# Shaping a minibinder against deoxyribose-phosphate aldolase

The target is a bacterial deoxyribose-phosphate aldolase: MNSVTKLEIAKMIDHSLLHPTMDDKILIEGCEIAKKYNVASVCIKPYAVKMAVEILKGTDVMVGTVIGFPHGSNTLNVKIVETEEAIKDGAVEIDMVVNIGKVLSEDWTYIENEIKEIHATCKKGNAALKVIFENDFLPEDFYKIKLCELCSKLKVDFVKTSTGYGMVKQPDGSYNYKGATEHDLKLMRRHTDTSIEVKAAGGVRTLEDTLKVKSWGVTRIGATATEAIVSAVNGE

The starting minibinder is: LVELFKASSKGVKQLDKADDKVKADDSMSDEDKQAARAAIAAQIRGLRFLNRYLFTQVHDAVRSSGGSDSILDALAEEVAAQ

Structure prediction before any mutation:
């Protein structure tokens, strides 16, 4: 028997509306689902931020978006412009993918400056910053620990595991991702200052999954299975 | 609405200062620090969410009344000065 309420679980969910094939009709329907279940936020494709703001006006559901997504490879100036435009359009939660190549290069000065500048841009607009590590592309705990330390130093709002699009070539030639793993979530909670929240994204599909990551100190999940997760609370 | 936004912003800053005091308190055990900091973190999470919600309501109200961006800029400067 769960000791949680539907609202507690719903307010952990960032309803993800990011797949390249989602057209305007599907994005509108996604915003209505987020509204119906009273989730924490939608995380919507950047071009649709204004639309989401209009649909969700007067509700408790926040609008967020992504920048440098999904590869993190954009220049800092482009990421700043993306952030400024998203905030101007009404986004209040910003999920930024770090420059993965610079992380793997151990260019911590670059990474610190990138996070600092995007965080400053978010603060100007009273928006929360979530820093996506893209853990599927980081082969060693060392990279993840350094990112946690930098995010803690800079006092960002969230550290986040994955985009859900970090496809890694498998031995059989296919592509897949692991997403939000127990190892990585526990590592990130352990190495990130207590004042900073942890967001799990990639592979959280059920109430059971949600309760597991919650038990590891996760306070937000990036998910598409919102109806299934919320409806399962109290046997619904 | 603006008054609640300012109050929540001030509350977050005050809770941040309380957290700094706990971190620096040599008279507390590590266990007591962890418990106190977890409680503060939970309060900060709630207030940050409320603060963002209130800001979206202020923003919507300013746009709906035909107000200028200068009102939002002035509010941001006032909160930063708190």
């Amino acid at each position: 028997m769960n000791s949680v309420t539907k609202l507690e679980i719903a307010k952990m969910i960032d309803h993800s509306l990011l797949h390249p094939t989602m057209d305007d009709k599907i994005l509108i329907e996604g915003c209505e689902i987020a509204k119906k279940y009273n989730v924490a936020s939608v995380c919507i494709k950047p071009y649709a931020v204004k639309m989401a703001v209009e649909i969700l006006k007067g509700t408790d559901v926040m609008v967020g978006t992504v920048i440098g997504f999904p590869h993190g490879s954009n220049t800092l100036n482009v990421k700043i412009v993306e952030t400024e435009e998203a905030i101007k359009d009404g986004a209040v939660e910003i999920d930024m993918v770090v420059n993965i190549g610079k992380v793997l290069s151990e260019d911590w000065t670059y990474i610190e400056n990138e996070i600092k500048e995007i965080h400053a841009t978010c603060k100007k607009g009273n928006a929360a910053l979530k820093v996506i590590f893209e853990n599927d592309f980081l082969p060693e705990d060392f990279y993840k620990i350094k990112l946690c330390e930098l995010c803690s130093k800079l006092k960002v709002d969230f550290v986040k595991t994955s985009t859900g699009y970090g496809m890694v070539k498998q031995p059989d030639g296919s592509y897949n991702y692991k997403g939000a793993t127990e190892h990585d979530l526990k590592l990130m909670r352990r190495h990130t200052d207590t004042s900073i929240e942890v967001k799990a994204a990639g592979g959280v599909r059920t109430l059971e999954d949600t309760l597991k990551v919650k038990s590891w100190g996760v306070t937000r999940i990036g998910a598409t299975a919102t109806e299934a997760i919320v409806s399962a609370v109290n046997g619904e | 609405l603006v008054e609640l936004f300012k109050a929540s912003s001030k509350g977050v800053k005050q809770l941040d200062k309380a957290d700094d005091k706990v971190k620096a308190d040599d008279s507390m055990s590590d266990e007591d620090k962890q418990a106190a900091r977890a409680a503060i973190a939970a309060q900060i999470r709630g207030l940050r969410f409320l603060n963002r919600y209130l800001f979206t309501q202020v923003h919507d109200a300013v746009r709906s009344s035909g107000g200028s961006d200068s009102i939002l800029d002035a509010l941001a400067e006032e909160v930063a000065a708190q």

All structures and outcomes here are a model's predictions, plausible but untested by experiment.

## Along the binder's first two helices

What does R37->H do in the binder's helix 2? It underperforms in silico against the template, the best design so far, which for now is the starting sequence. Neither is placed reliably on the target, so contacts offer no explanation.

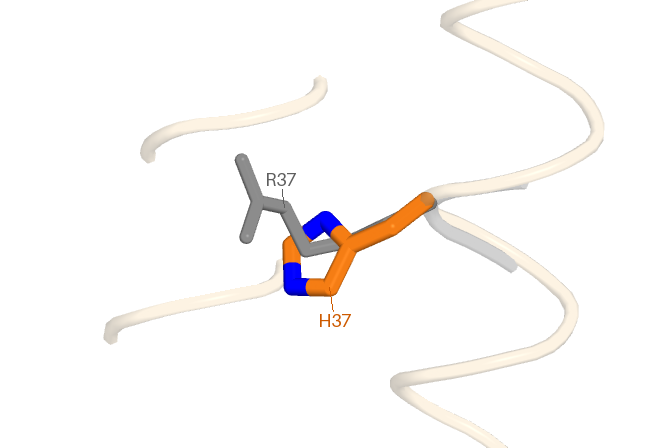
R37->H, with the old binder laid onto the new pose, the old side chain gray and the new orange; target residues, blue in close-ups, are too distant to appear. Only one of the repeated predictions is pictured each time, with dashes for its possible hydrogen bonds; some don't hold up in repeat predictions, and the text doesn't count them.

How about tyrosine there, with a smaller side chain in helix 1, as F5->V/R37->Y? The pair underperforms too. The binding mode stays uncertain, and neither substitution can be singled out.

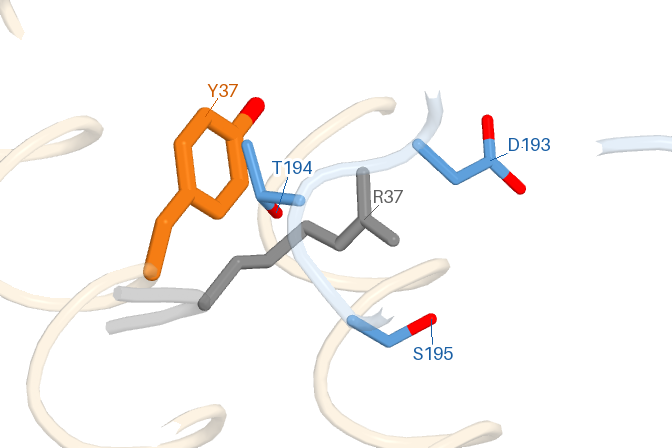
R37->Y beside target D193, T194 and S195.

How does R45->Y fare, two turns further along helix 2? Trading this charge for an aromatic ring also underperforms, with no dependable interface to inspect.

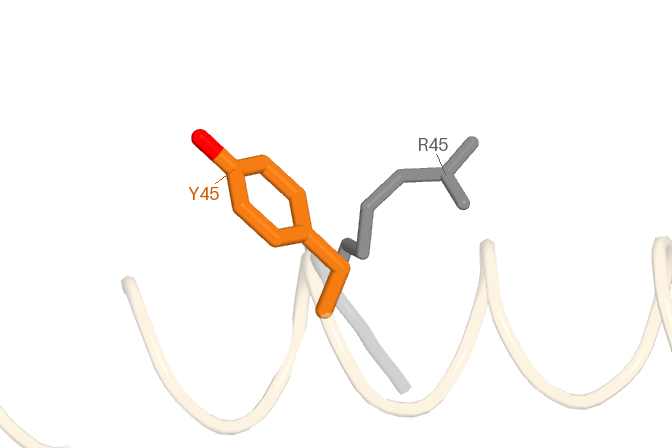
R45->Y, with the old binder laid onto the new pose and no target residue near enough to draw.

What if R45->K keeps the charge? This round underperforms as well, and placement remains unresolved. Since both replacements trail arginine, its shape or hydrogen bonding may matter beyond charge alone.

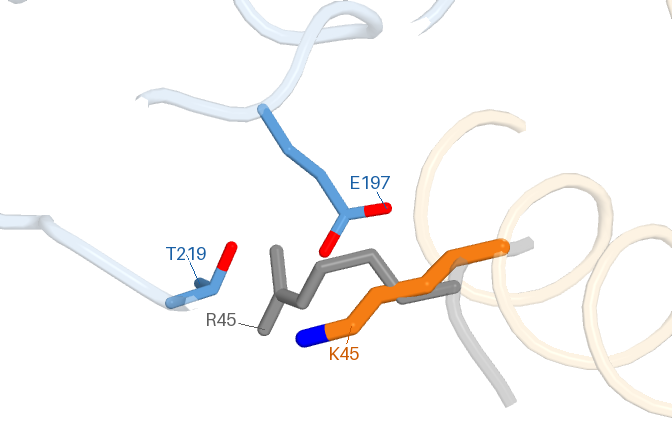
R45->K with target E197 and T219.

What follows from D19->E/Q57->N, which lengthens an acid in helix 1 and shortens an amide in helix 2? The template outperforms this pair in silico. With neither design settled on the target, the cause is unclear.

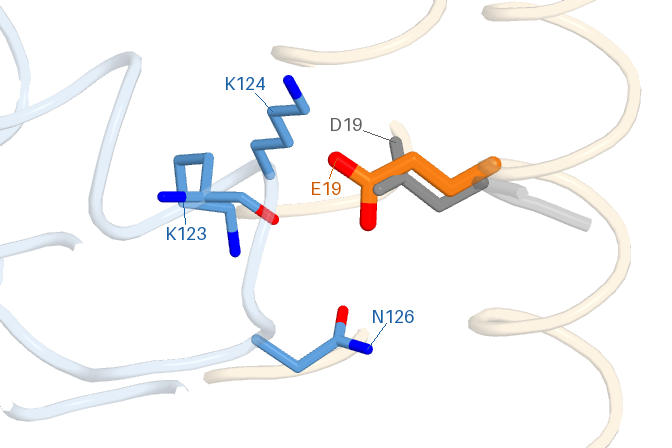
D19->E near target K123, K124 and N126, with the old binder laid onto the new pose.

What comes of enlarging a small helix 2 side chain with A38->L? It outperforms by a wide margin in silico and becomes the template. The binder now takes a well-defined position, with L38 resting against target T194. Leucine probably reaches nonpolar surface on that loop that alanine is too short to cover.

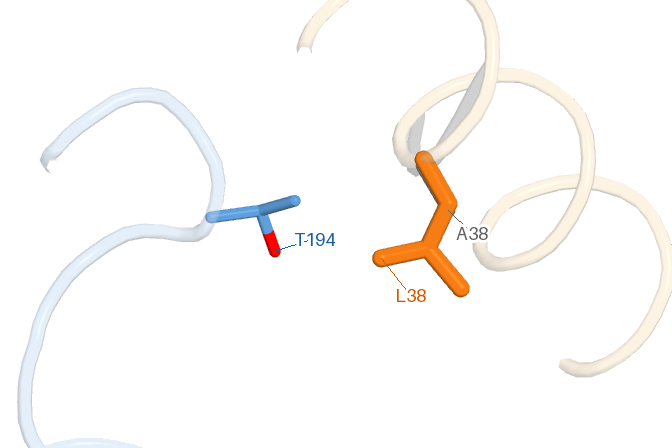
A38->L next to target T194.

## Helix 2 across the target's strands and loops

What happens when R63->K swaps one positive side chain for another, late in helix 2? It performs about the same, and the template stays. Arginine donates a hydrogen bond to the backbone of target K88, while lysine finds no lasting partner, so that bond seems to contribute little.

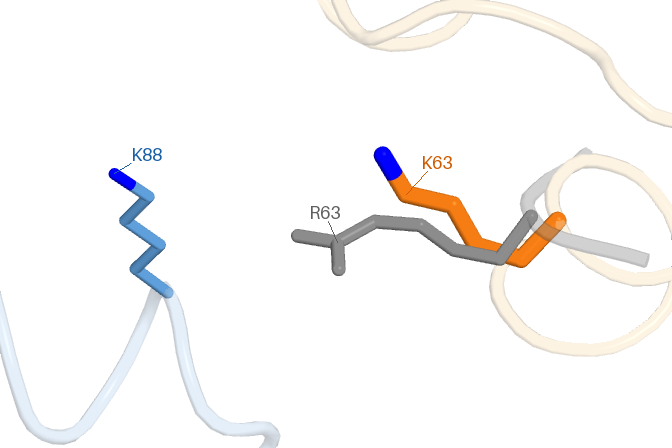
R63->K with target K88.

And if R52->G removes a side chain from the middle of that helix? The variant underperforms badly in silico. R52 lies against target V92, E93 and A128 and forms a salt bridge with E93, despite the like charge of target R220 nearby. With glycine, the binder has no reliable placement. The lost contacts are a likely cause, though glycine's flexibility may also weaken the helix.

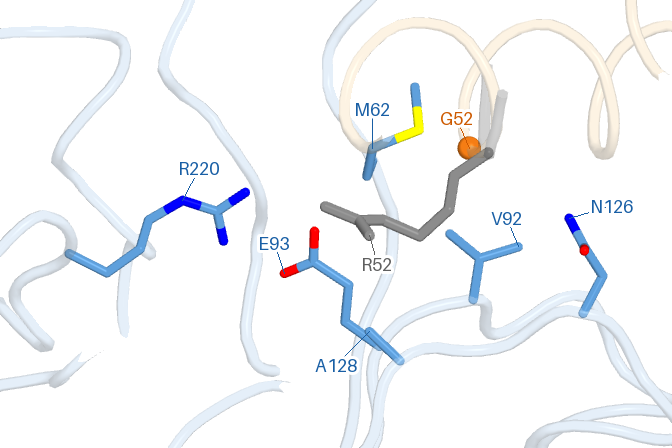
R52->G, with the variant laid onto the earlier design's pose, among target M62, V92, E93, N126, A128 and R220.

How does R37->Y do by itself, now that L38 is present? It underperforms. Arginine pairs with the negative charge of target D193 and leans on T194, whereas tyrosine only grazes T194. A salt bridge appears elsewhere, between binder D69 and target K88, but apparently does not make up the loss in this template.

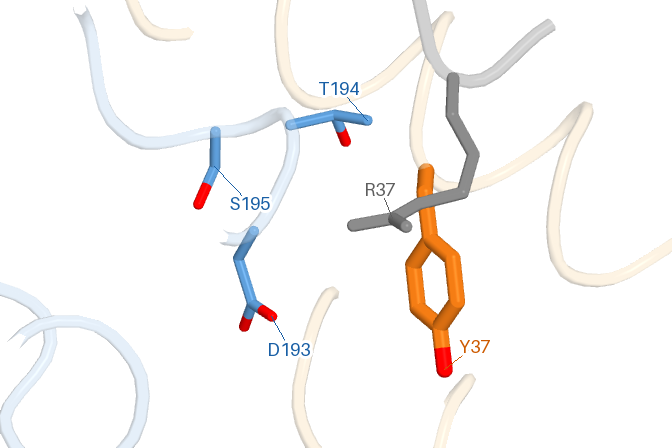
R37->Y alongside target D193, T194 and S195.

What about two helix 2 substitutions together, F55->M/D60->A? This round underperforms in silico. Both positions keep their partners, 55 against target N126 and 60 against target K57, but the surroundings shift. Binder R37, R45 and F49 lose their packing with target T194, T219 and A40 respectively, and binder R63 approaches the like charge of target K50. These changes may outweigh a new hydrogen bond from binder Y53 to target D60 and new contact between binder H59 and target G90. Neither substitution can be blamed alone.

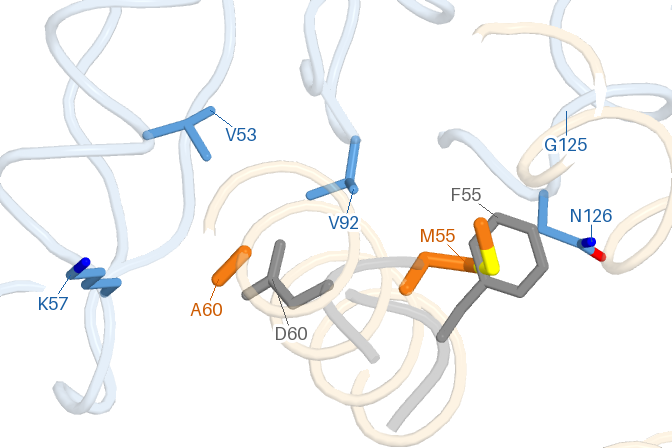
F55->M/D60->A with target V53, K57, V92, G125 and N126.

What does Y53->I do, putting a branched side chain in place of a ring on helix 2? It runs about level with the template and is not kept. Isoleucine covers target D60 and M62 as tyrosine does, which suggests that the ring and hydroxyl are dispensable. Nearby, binder R52 gains contact with target M62, while binder T56 loses target V92.

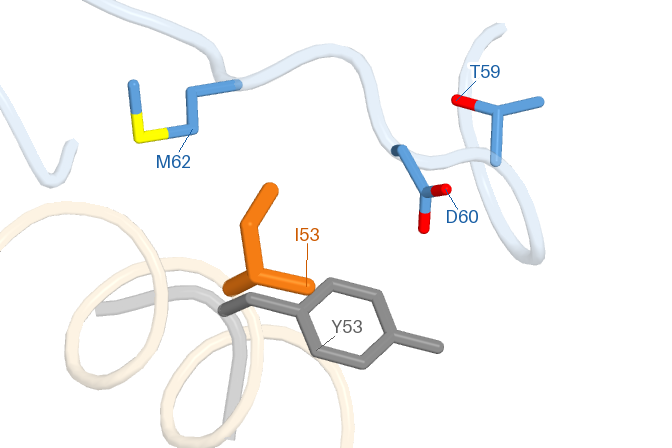
Y53->I beside target T59, D60 and M62.

And Y53->A at the same position? Here the variant underperforms by a large margin. In place of tyrosine's packing on target D60 and M62, there is no trustworthy binding mode at all. Taken with isoleucine, this implies that position 53 needs enough nonpolar bulk to reach the target.

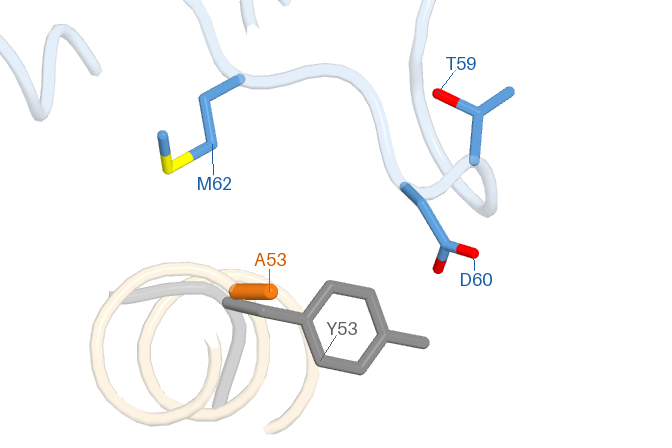
Y53->A beside target T59, D60 and M62.

One turn earlier, how does F49->K fare? The template far outperforms it in silico. Phenylalanine sits on the nonpolar side chains of target A40 and M62, and with lysine the binder's position becomes uncertain. A charge is probably costly to bury on this patch, especially with target K11 and R220 in the neighborhood.

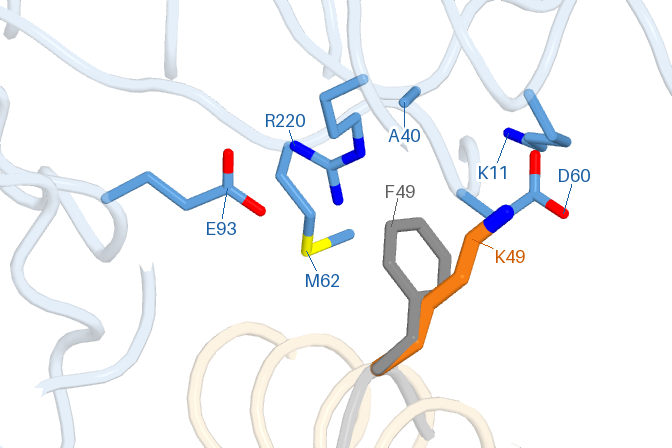
F49->K, with the variant laid onto the earlier design's pose, among target K11, A40, D60, M62, E93 and R220.

## The target's loops around N126, G90 and T194

What if F55->S puts a small polar side chain on helix 2? It underperforms. Phenylalanine's packing against target N126 gives way to a hydrogen bond, and binder V79 comes into contact with the same residue. However, binder N51 loses its own hydrogen bond to N126, and binder R37 slips off target T194. A broad nonpolar face seems to serve better here than a hydroxyl, even opposite a polar residue.

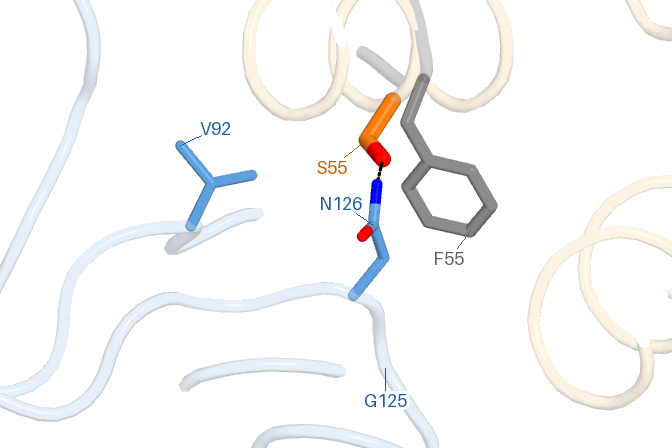
F55->S with target V92, G125 and N126.

What is the effect of H59->R, one turn further on? It strongly outperforms in silico and is carried forward with L38 as the template. Histidine only brushes target K88, while arginine lies against target G90 and hydrogen bonds to its backbone. The longer side chain plausibly brings a donor within reach of an exposed carbonyl. Elsewhere, K23 in the binder's helix 1 gains a salt bridge with target D193, and binder F55 meets target G125.

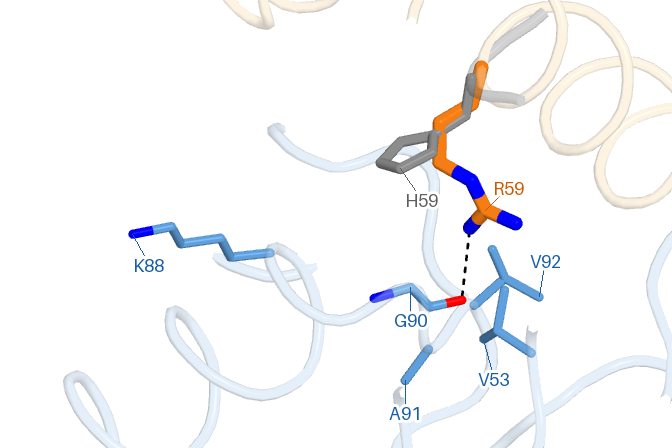
H59->R among target V53, K88, G90, A91 and V92.

What do leucines in helices 2 and 3 do, as I44->L/A76->L? The pair outperforms, and both enter the template. Position 44 only skims target S195 before and after. Position 76 goes from a glancing contact with target K124 to resting on G125 and N126, while binder F55 gives up G125. The contacts point toward L76, but no round separates the two substitutions.

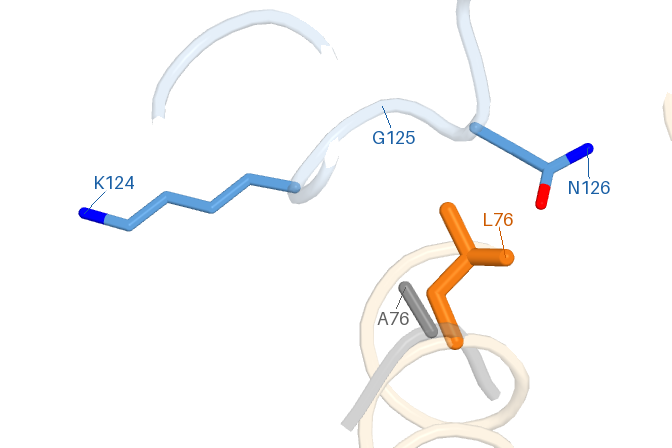
A76->L beside target K124, G125 and N126.

What happens if R63->M removes the charge late in helix 2? The outcome is essentially unchanged in silico, and arginine stays. Like lysine earlier, methionine loses the hydrogen bond to the backbone of target K88 and makes no persistent contact, again suggesting a tolerant position.

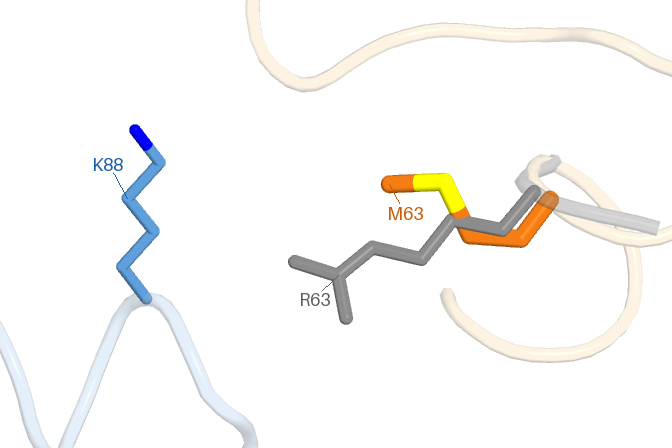
R63->M with target K88.

How does R37->Y/T56->S, both in helix 2, compare with this template? It roughly ties and is not adopted. Tyrosine loses the salt bridge with target D193 but this time stays packed against T194. Serine trades threonine's contact with target V92 for a faint touch on M62. Binder D19 also moves away from the like charge of target D193. That relief or the retained packing may offset the lost bridge, though the paired substitutions leave this open.

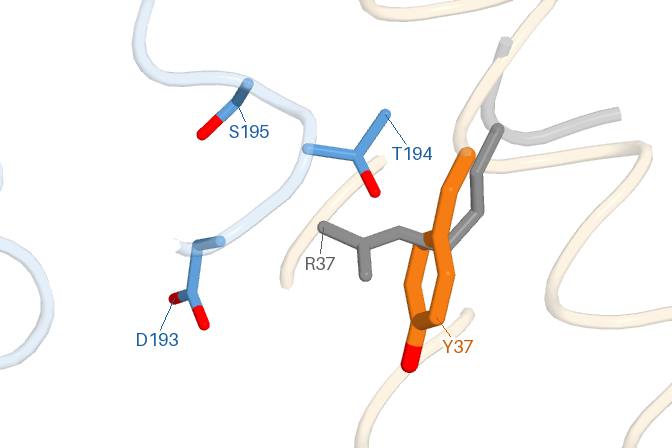
R37->Y near target D193, T194 and S195.

## The interface as a whole

The best design carries A38->L/I44->L/H59->R/A76->L and far outperforms the start in silico, with a confidently modelled interface.

Its sequence is: LVELFKASSKGVKQLDKADDKVKADDSMSDEDKQAARLAIAAQLRGLRFLNRYLFTQVRDAVRSSGGSDSILDALLEEVAAQ

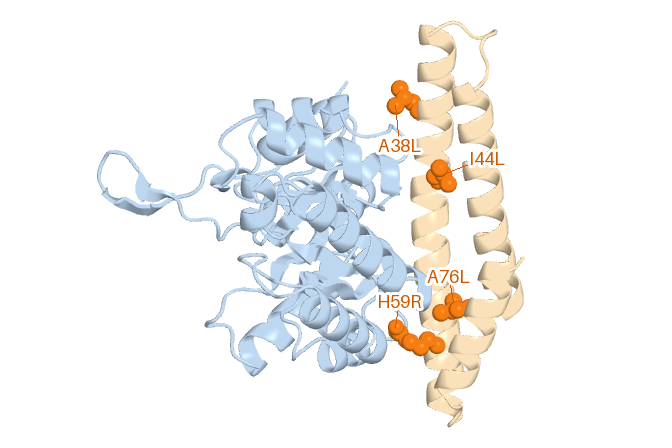
The whole final complex, with the target pale blue, the binder pale orange and the side chains that differ from the start as orange spheres.

So what does this target want from a binder? The predictions favor one long helix carrying most of the interface. At its center, they favor a large nonpolar residue at binder position 49 for target A40 and M62, arginine at 52 for target E93, and tyrosine or isoleucine at 53 for target D60 and M62. On either side, the largest predicted gains come from leucine at 38, against target T194, and arginine at 59, reaching the backbone of target G90.

The target's N126 loop appears to suit broad nonpolar side chains: phenylalanine at binder position 55 and perhaps leucine at 76, which is tested only together with L44. Arginine is favored at 37, near target D193, though its advantage depends on context, and at 45, on evidence from the starting design alone. Position 63 accepts lysine or methionine. Above all, the predictions argue against putting a positive charge at 49, removing the side chain at 52, or shrinking 53 to alanine.